Biochemist: The target is a carboxymuconolactone decarboxylase family protein from Actinophytocola sp. Its site is largely helical, with leucines and a valine among many arginines.

Target sequence: MSEGGDTVPRVRPGRLRETGLLPQLVARVLGRRFGLRPLGLFLVLGRHRPLFRAWLLFSSRLLRGTVLTRREVELVILRVATARDCAYELDHHRRLAGRAGITDEELDHLRTGSSAPWAAREKVLLQAVEELHHARDVTDDTWAALRAHFPERAAIEICLLAGHYELLATTITTLRLPLDQPRGRVSRTRQVPRETPPPPP

Starting minibinder, 86 residues: DDDDDDDDFEEILRIFAEEMAEYLDEVEDADLDDEDLADLEIFAAFIRAVLKNGDGSPALRKIRKPWRKLLRRVLALIRRVRRRRR

Structure prediction before any mutation:
């Protein structure tokens, strides 16, 4: 029920008159990048036009031009999304994981919480995110270990990025955002996308 | 892994240009307001940033002419909205 696919959203995705140009364009561009209809999160948040503009700028800076590498950004996001069991964020960031150098095997380890052959730097990163999720803080030992691997600016990024994706998971769940749908217009050779439920593994 | 980041960004830029052009066609005659002006100013700033930093990639260099055209269209629309507000 909280998975998003079958839910009725509490806030309807906005149309052009309700969101204006910016959320519509961003949702369409990112939707096309992933083979999806326009992204619902953007169309819902875009109903609050001034807040959306500020949020887009902030969230964009958490993802690009960071001290953290693309892989490290995605590890933080995926750790939070798995800890929150947020299907919406998992659906989107699984698509990004491969391009960030995260293997399917590593994704399974993040999901189960099992030990994996993470680099020492990555173990500390994931431990910090885990503690932020459960305790809303990190222990002094974890902080010391984190700072042994990450400069001050990266430590700031880790806190804001992890906290932001906790905020998003709460917002997505509360507003009952359904999963984004595949694009309806595919080539004739791809006219039969996976419209039925995927087969069991 | 810098090549994968560049390819992803280039794909987003290609999609942006296509969607932006379609969107400008759709709203060219629309009655736009102050919130729309704020959005258009963000688009202009983004396009300028891409043009300013485009010298570092062969793909970005070849998009400069179409992106200058996009910028001119956005700026013309901004000027139209500003005149109507007076």
């Amino acid at each position: 029920m909280s998975e998003g696919g079958d839910t009725v959203p509490r806030v309807r995705p906005g149309r052009l008159r309700e969101t204006g140009l910016l959320p519509q364009l961003v949702a369409r561009v990112l939707g096309r990048r992933f083979g999806l209809r326009p992204l619902g999160l953007f169309l819902v948040l875009g109903r609050h036009r001034p807040l959306f503009r500020a949020w887009l700028l902030f969230s964009s800076r958490l993802l690009r031009g960071t001290v953290l590498t693309r892989r490290e950004v995605e590890l933080v996001i995926l750790r939070v999304a798995t800890a929150r069991d947020c299907a919406y964020e998992l659906d989107h960031h699984r698509r990004l994981a491969g391009r960030a150098g995260i293997t399917d095997e590593e994704l399974d380890h993040l999901r189960t919480g099992s030990s994996a052959p993470w680099a020492a730097r990555e173990k500390v990163l994931l431990q910090a995110v885990e503690e932020l999720h459960h305790a809303r803080d990190v222990t002094d030992d974890t902080w010391a270990a984190l700072r042994a691997h990450f400069p001050e600016r990266a430590a700031i990024e880790i806190c804001l990025l992890a906290g932001h994706y906790e905020l998003l998971a709460t917002t997505i769940t509360t507003l009952r955002l359904p999963l984004d749908q595949p694009r309806g217009r595919v080539s004739r050779t791809r006219q039969v996308p996976r419209e039925t439920p995927p087969p069991p593994p | 892994d810098d090549d994968d980041d560049d390819d992803d960004f280039e794909e987003i830029l290609r999609i942006f240009a296509e969607e932006m052009a379609e969107y400008l066609d759709e709203v060219e005659d629309a009655d736009l307001d102050d919130e729309d002006l704020a959005d258009l100013e963000i688009f202009a700033a983004f396009i300028r940033a891409v043009l300013k930093n485009g010298d570092g990639s062969p793909a970005l260099r070849k998009i400069r002419k179409p992106w200058r055209k996009l910028l001119r269209r956005v700026l013309a629309l901004i000027r139209r909205v500003r005149r109507r507000r007076r």

Structural biologist: Every structure and binding outcome here is computed, not measured.

Biochemist: The first trial makes A38D and L40K in binder helix 2, where A38 touches target R53 and L40 touches target L21. Is that an improvement?

Structural biologist: No, a predicted regression. The binder sits differently, with D38 grazing target R28 and K40 lacking a steady partner. Charges may suit these positions poorly, though neither change is tested alone.

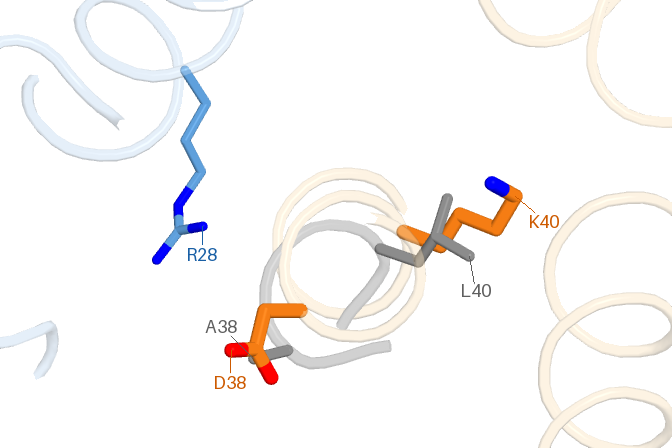
A38D and L40K with target R28, the old binder overlaid on the new pose; old side chains are gray, new ones orange and target residues blue. Throughout, dashed lines are the polar contacts of just the one model drawn; only those that persist from model to model count as bonds in the text.

Biochemist: Binder F43 rests against target L21, L22 and L25. Would F43Q bind any differently?

Structural biologist: Yes, more weakly in the prediction. Glutamine reaches L21 and L25 but loses L22, and its polar amide probably covers leucines less well than a ring.

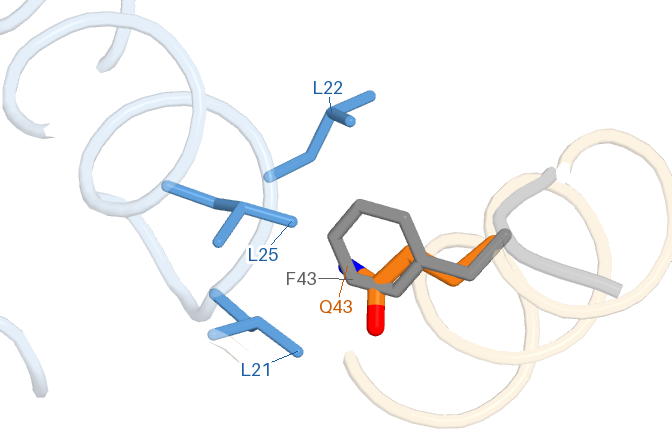
F43Q with target L21, L22 and L25.

Biochemist: In binder helix 1, D4 grazes target R70 and R99, while D8 forms salt bridges with both and with R33. Is D4P with D8G an upgrade?

Structural biologist: No, a predicted sideways move. P4 has no steady contact and G8 only brushes R33, suggesting those bridges are dispensable here.

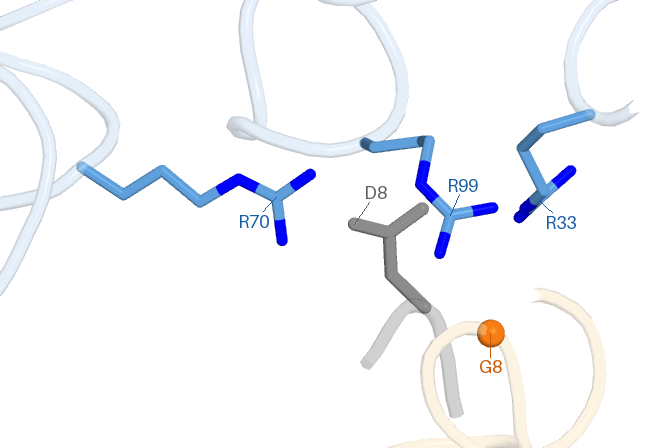
D8G with target R33, R70 and R99.

Biochemist: Binder D36 pairs with target R49. How would you describe the impact of D36E?

Structural biologist: Strongly negative, by prediction. E36 loses the bridge and just brushes target L16, while binder M20 and Y23 lose packing. The charge is unchanged, so side-chain length probably matters.

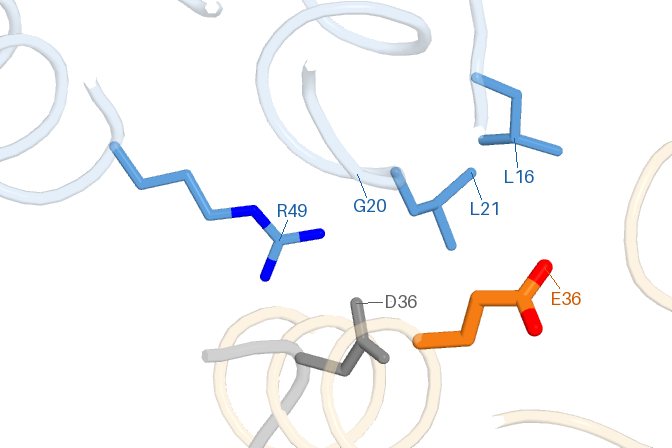
D36E with target L16, G20, L21 and R49.

Biochemist: Binder E35 lies against target R49 and pairs with R53, and L40 touches target L21. Do E35F and L40V bring stronger binding?

Structural biologist: No, predicted binding weakens greatly. F35 finds no lasting partner and V40 scarcely reaches L21. Losing an acid and shortening a hydrophobic contact may both cost something.

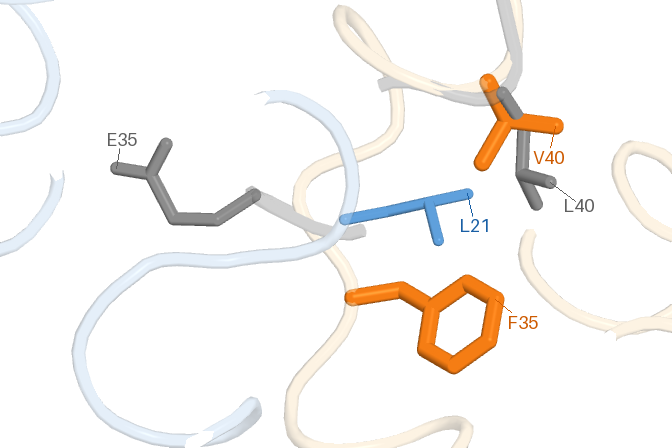
E35F and L40V with target L21, the old binder overlaid on the new pose.

Biochemist: Binder E19 lies against target R28, V29 and R32, forming a salt bridge with R32. Would E19F be preferred?

Structural biologist: No, the starting design is predicted to bind far better. The variant has no reliable placement; perhaps the ring is too bulky here.

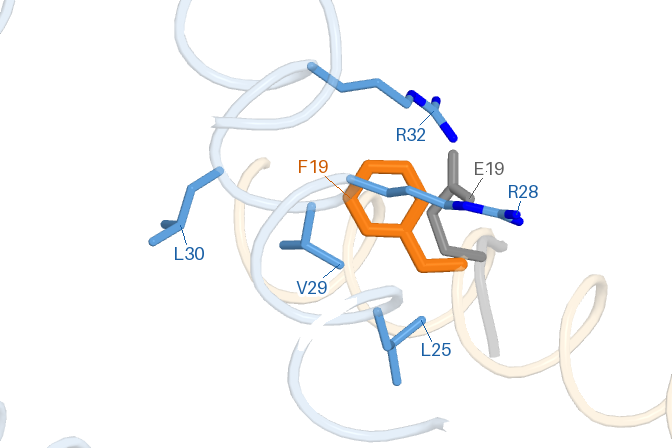
E19F overlaid on the earlier pose, with target R28, V29 and R32.

Biochemist: Binder I15 contacts target V29, R32 and R33, a turn from E19. Do I15E and E19Q represent an improvement?

Structural biologist: No, a large predicted regression, with no dependable pose. Replacing a hydrophobic contact with a charge could be responsible, but the two changes cannot be separated.

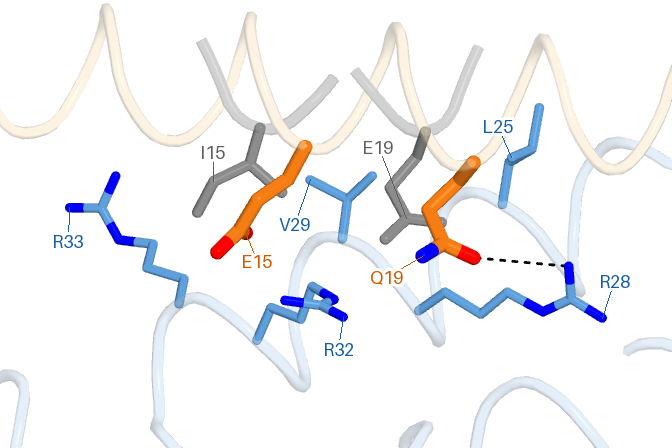
I15E and E19Q with target R28, V29, R32 and R33.

Biochemist: Would E19T, replacing that same partner of target R32, alter binding?

Structural biologist: Yes, it is predicted to bind more strongly, and becomes the current lead. T19 keeps target R28 and V29 and hydrogen-bonds to R32, which now pairs with binder E22. Binder Y23 gains target L25 and a hydrogen bond to the L21 backbone. A compact side chain may let the helix settle better.

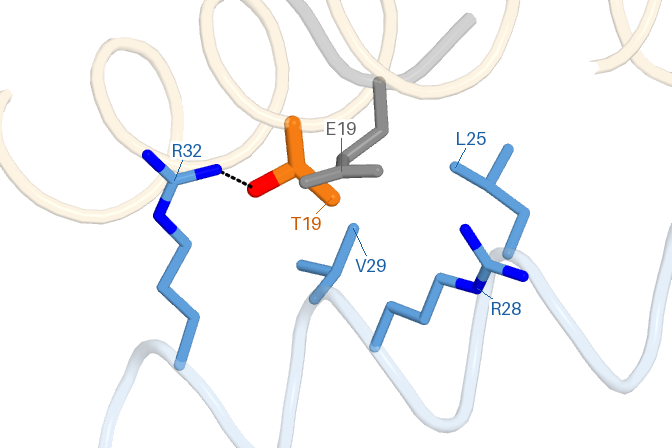
E19T with target L25, R28, V29 and R32.

Biochemist: Binder M20 leans on target L25. Is M20A an upgrade over the current lead?

Structural biologist: No, a predicted downgrade. Alanine hardly reaches L25. Binder T19 picks up that leucine, but apparently cannot replace methionine's long nonpolar chain.

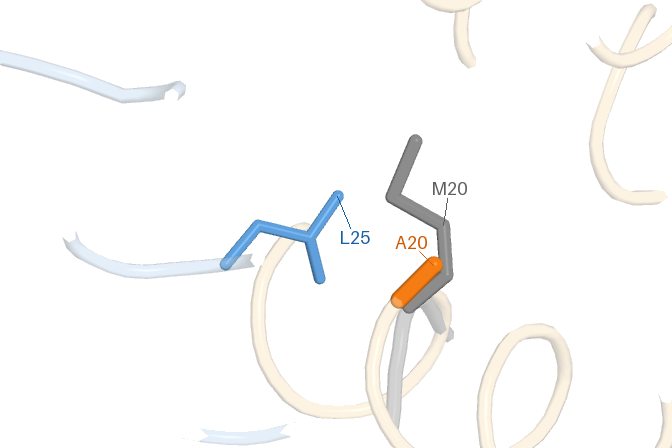
M20A with target L25.

Biochemist: Binder E18 grazes target R32. Binder D39 nestles against target L21 and L22, hydrogen-bonds to their backbone and pairs with R49 and R53. What is the impact of E18K with D39L?

Structural biologist: Severely negative in the prediction, with no trustworthy pose. Leucine cannot make aspartate's polar bonds, and lysine may repel R32; either could contribute.

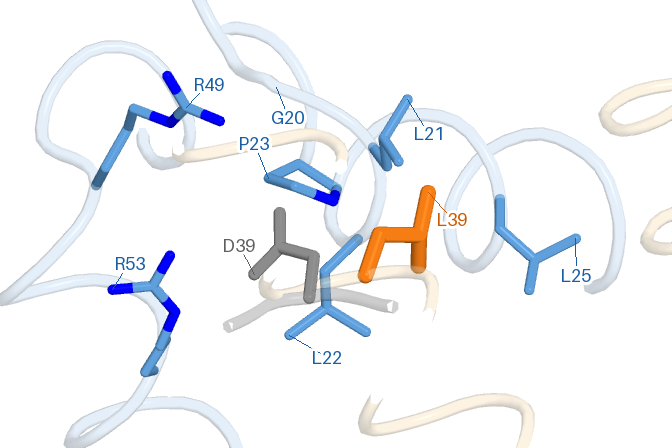
D39L overlaid on the earlier pose, with target L21, L22, R49 and R53.

Biochemist: Binder Y23 touches target L21, Q24, L25 and R28, and binder E26 pairs with R28. Do Y23H and E26Y strengthen binding?

Structural biologist: No, modelled binding weakens. H23 keeps Q24 and L25 and hydrogen-bonds to R28, while Y26 meets target L16. Target L21 loses its hydrogen bond from position 23 and packing from binder positions 23, 36 and 39, which may explain the decline.

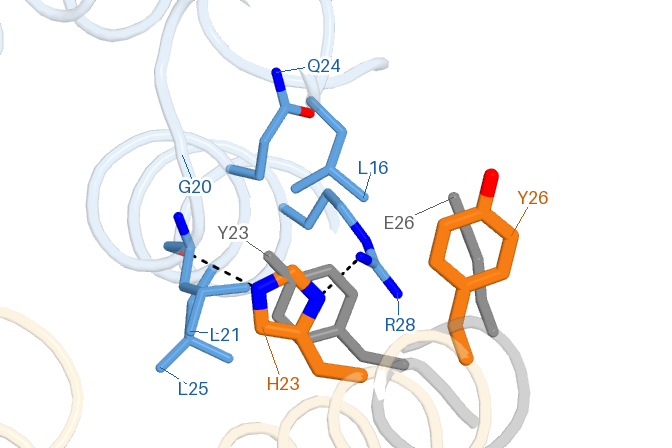
Y23H and E26Y with target L16, L21, Q24, L25 and R28.

Biochemist: Binder D8 now pairs with target R33 and R99, and binder E22 with target R32. Would D8E with E22P be preferred?

Structural biologist: Yes, it is predicted to bind better, so both changes join E19T in the current lead. E8 lies against R33 and bridges to it and target R70. P22 has no steady contact, but binder Y23 regains target L16. Longer reach or an altered helix shape might help.

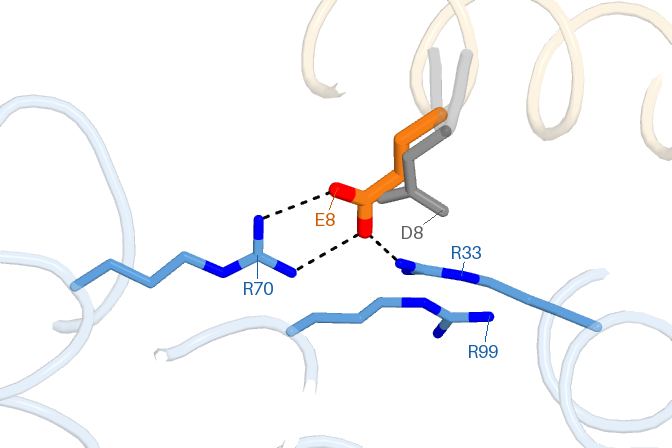
D8E with target R33, R70 and R99.

Biochemist: P22E swaps that partnerless proline back to glutamate. Is it an improvement?

Structural biologist: No, a predicted regression, although the bridge to target R32 returns. So proline itself contributes alongside E8, and stays. The contacts don't readily explain why; an effect on backbone shape is possible.

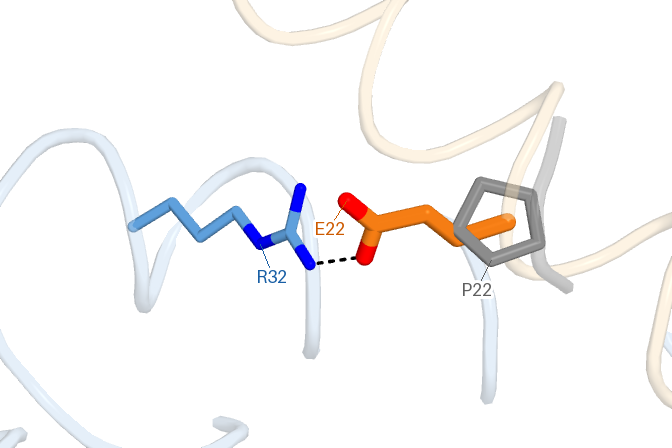
P22E with target R32.

Biochemist: Binder F16 rests on target L25, and E18 skims target R32. Would F16D with E18Y bind any differently?

Structural biologist: Yes, far more weakly by prediction, and no convincing pose emerges. An acid facing leucine is a plausible cause, though E18Y may share the blame.

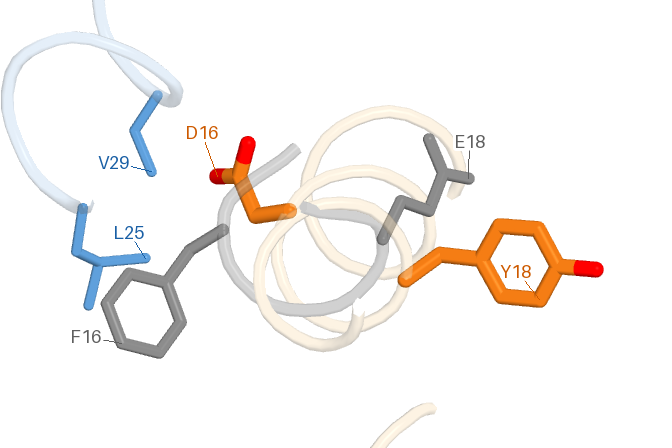
F16D and E18Y overlaid on the earlier pose, with target L25 and V29.

Biochemist: Binder I12 contacts target R33, while A38 now only brushes target R53. Is I12F with A38I an upgrade?

Structural biologist: Yes, a predicted upgrade, and it becomes the current lead. F12 settles on target V29, which binder F16 regains and I15 gives up, and I38 lies against R53. Larger hydrophobic groups probably fill the interface better, though neither earns separate credit.

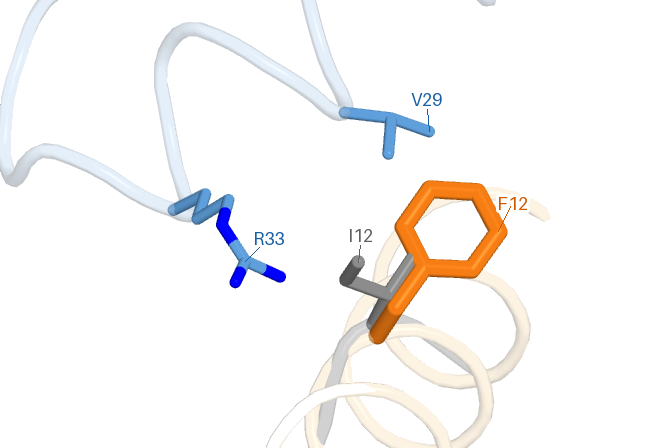
I12F with target V29 and R33.

Biochemist: Here binder E11 pairs with target R99, and E18 with target R32. How would you describe the impact of E11Y with E18Q?

Structural biologist: Negligible, the prediction suggests, so neither is kept. Y11 rests on target R33, Q18 grazes R32, and binder E8 loses target R70. New packing may offset the lost bridges, or those may matter little.

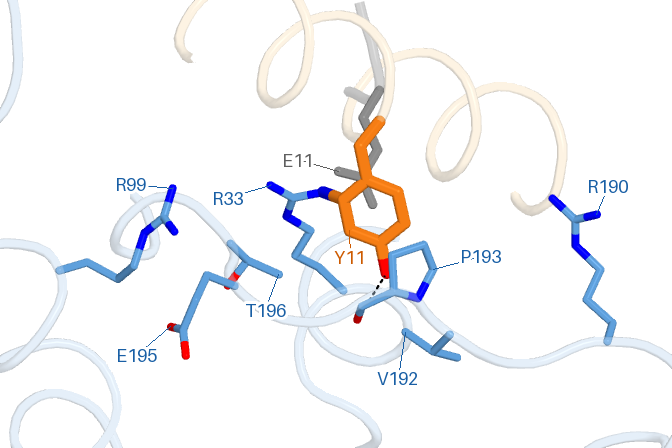
E11Y with target R33, R99 and residues near the target's C-terminus.

Biochemist: Which design comes out best overall?

Structural biologist: The one carrying D8E, I12F, E19T, E22P and A38I. It is predicted to bind far better than the start, with a confidently modelled interface.

Final sequence: DDDDDDDEFEEFLRIFAETMAPYLDEVEDADLDDEDLIDLEIFAAFIRAVLKNGDGSPALRKIRKPWRKLLRRVLALIRRVRRRRR

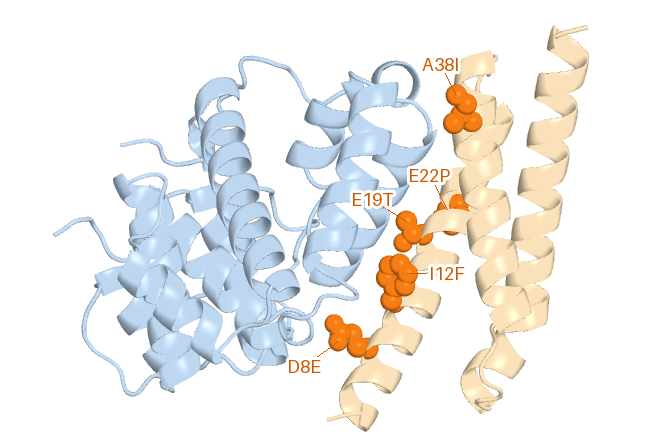
The final complex, with the target pale blue, the binder pale orange and side chains differing from the start as orange spheres.

Biochemist: What does this target want from a binder?

Structural biologist: The predictions favor hydrophobic cover over target L21, L22, L25 and V29. Single changes support binder M20 and F43, while evidence for F12, I15, F16, Y23 and L40, and for I38 against target R53, comes from paired changes. They also favor short acids at binder 36 and 39, near target R49 and R53, with D39 bonding to the target backbone, plus compact threonine at 19 and proline at 22.

They disfavor a bulky ring at 19, a longer acid at 36, and shrinking or adding polarity to the hydrophobic contacts. The salt bridges from binder 8, 11 and 18 appear more negotiable, so even on this arginine-rich site, fit seems to matter more than adding charge pairs.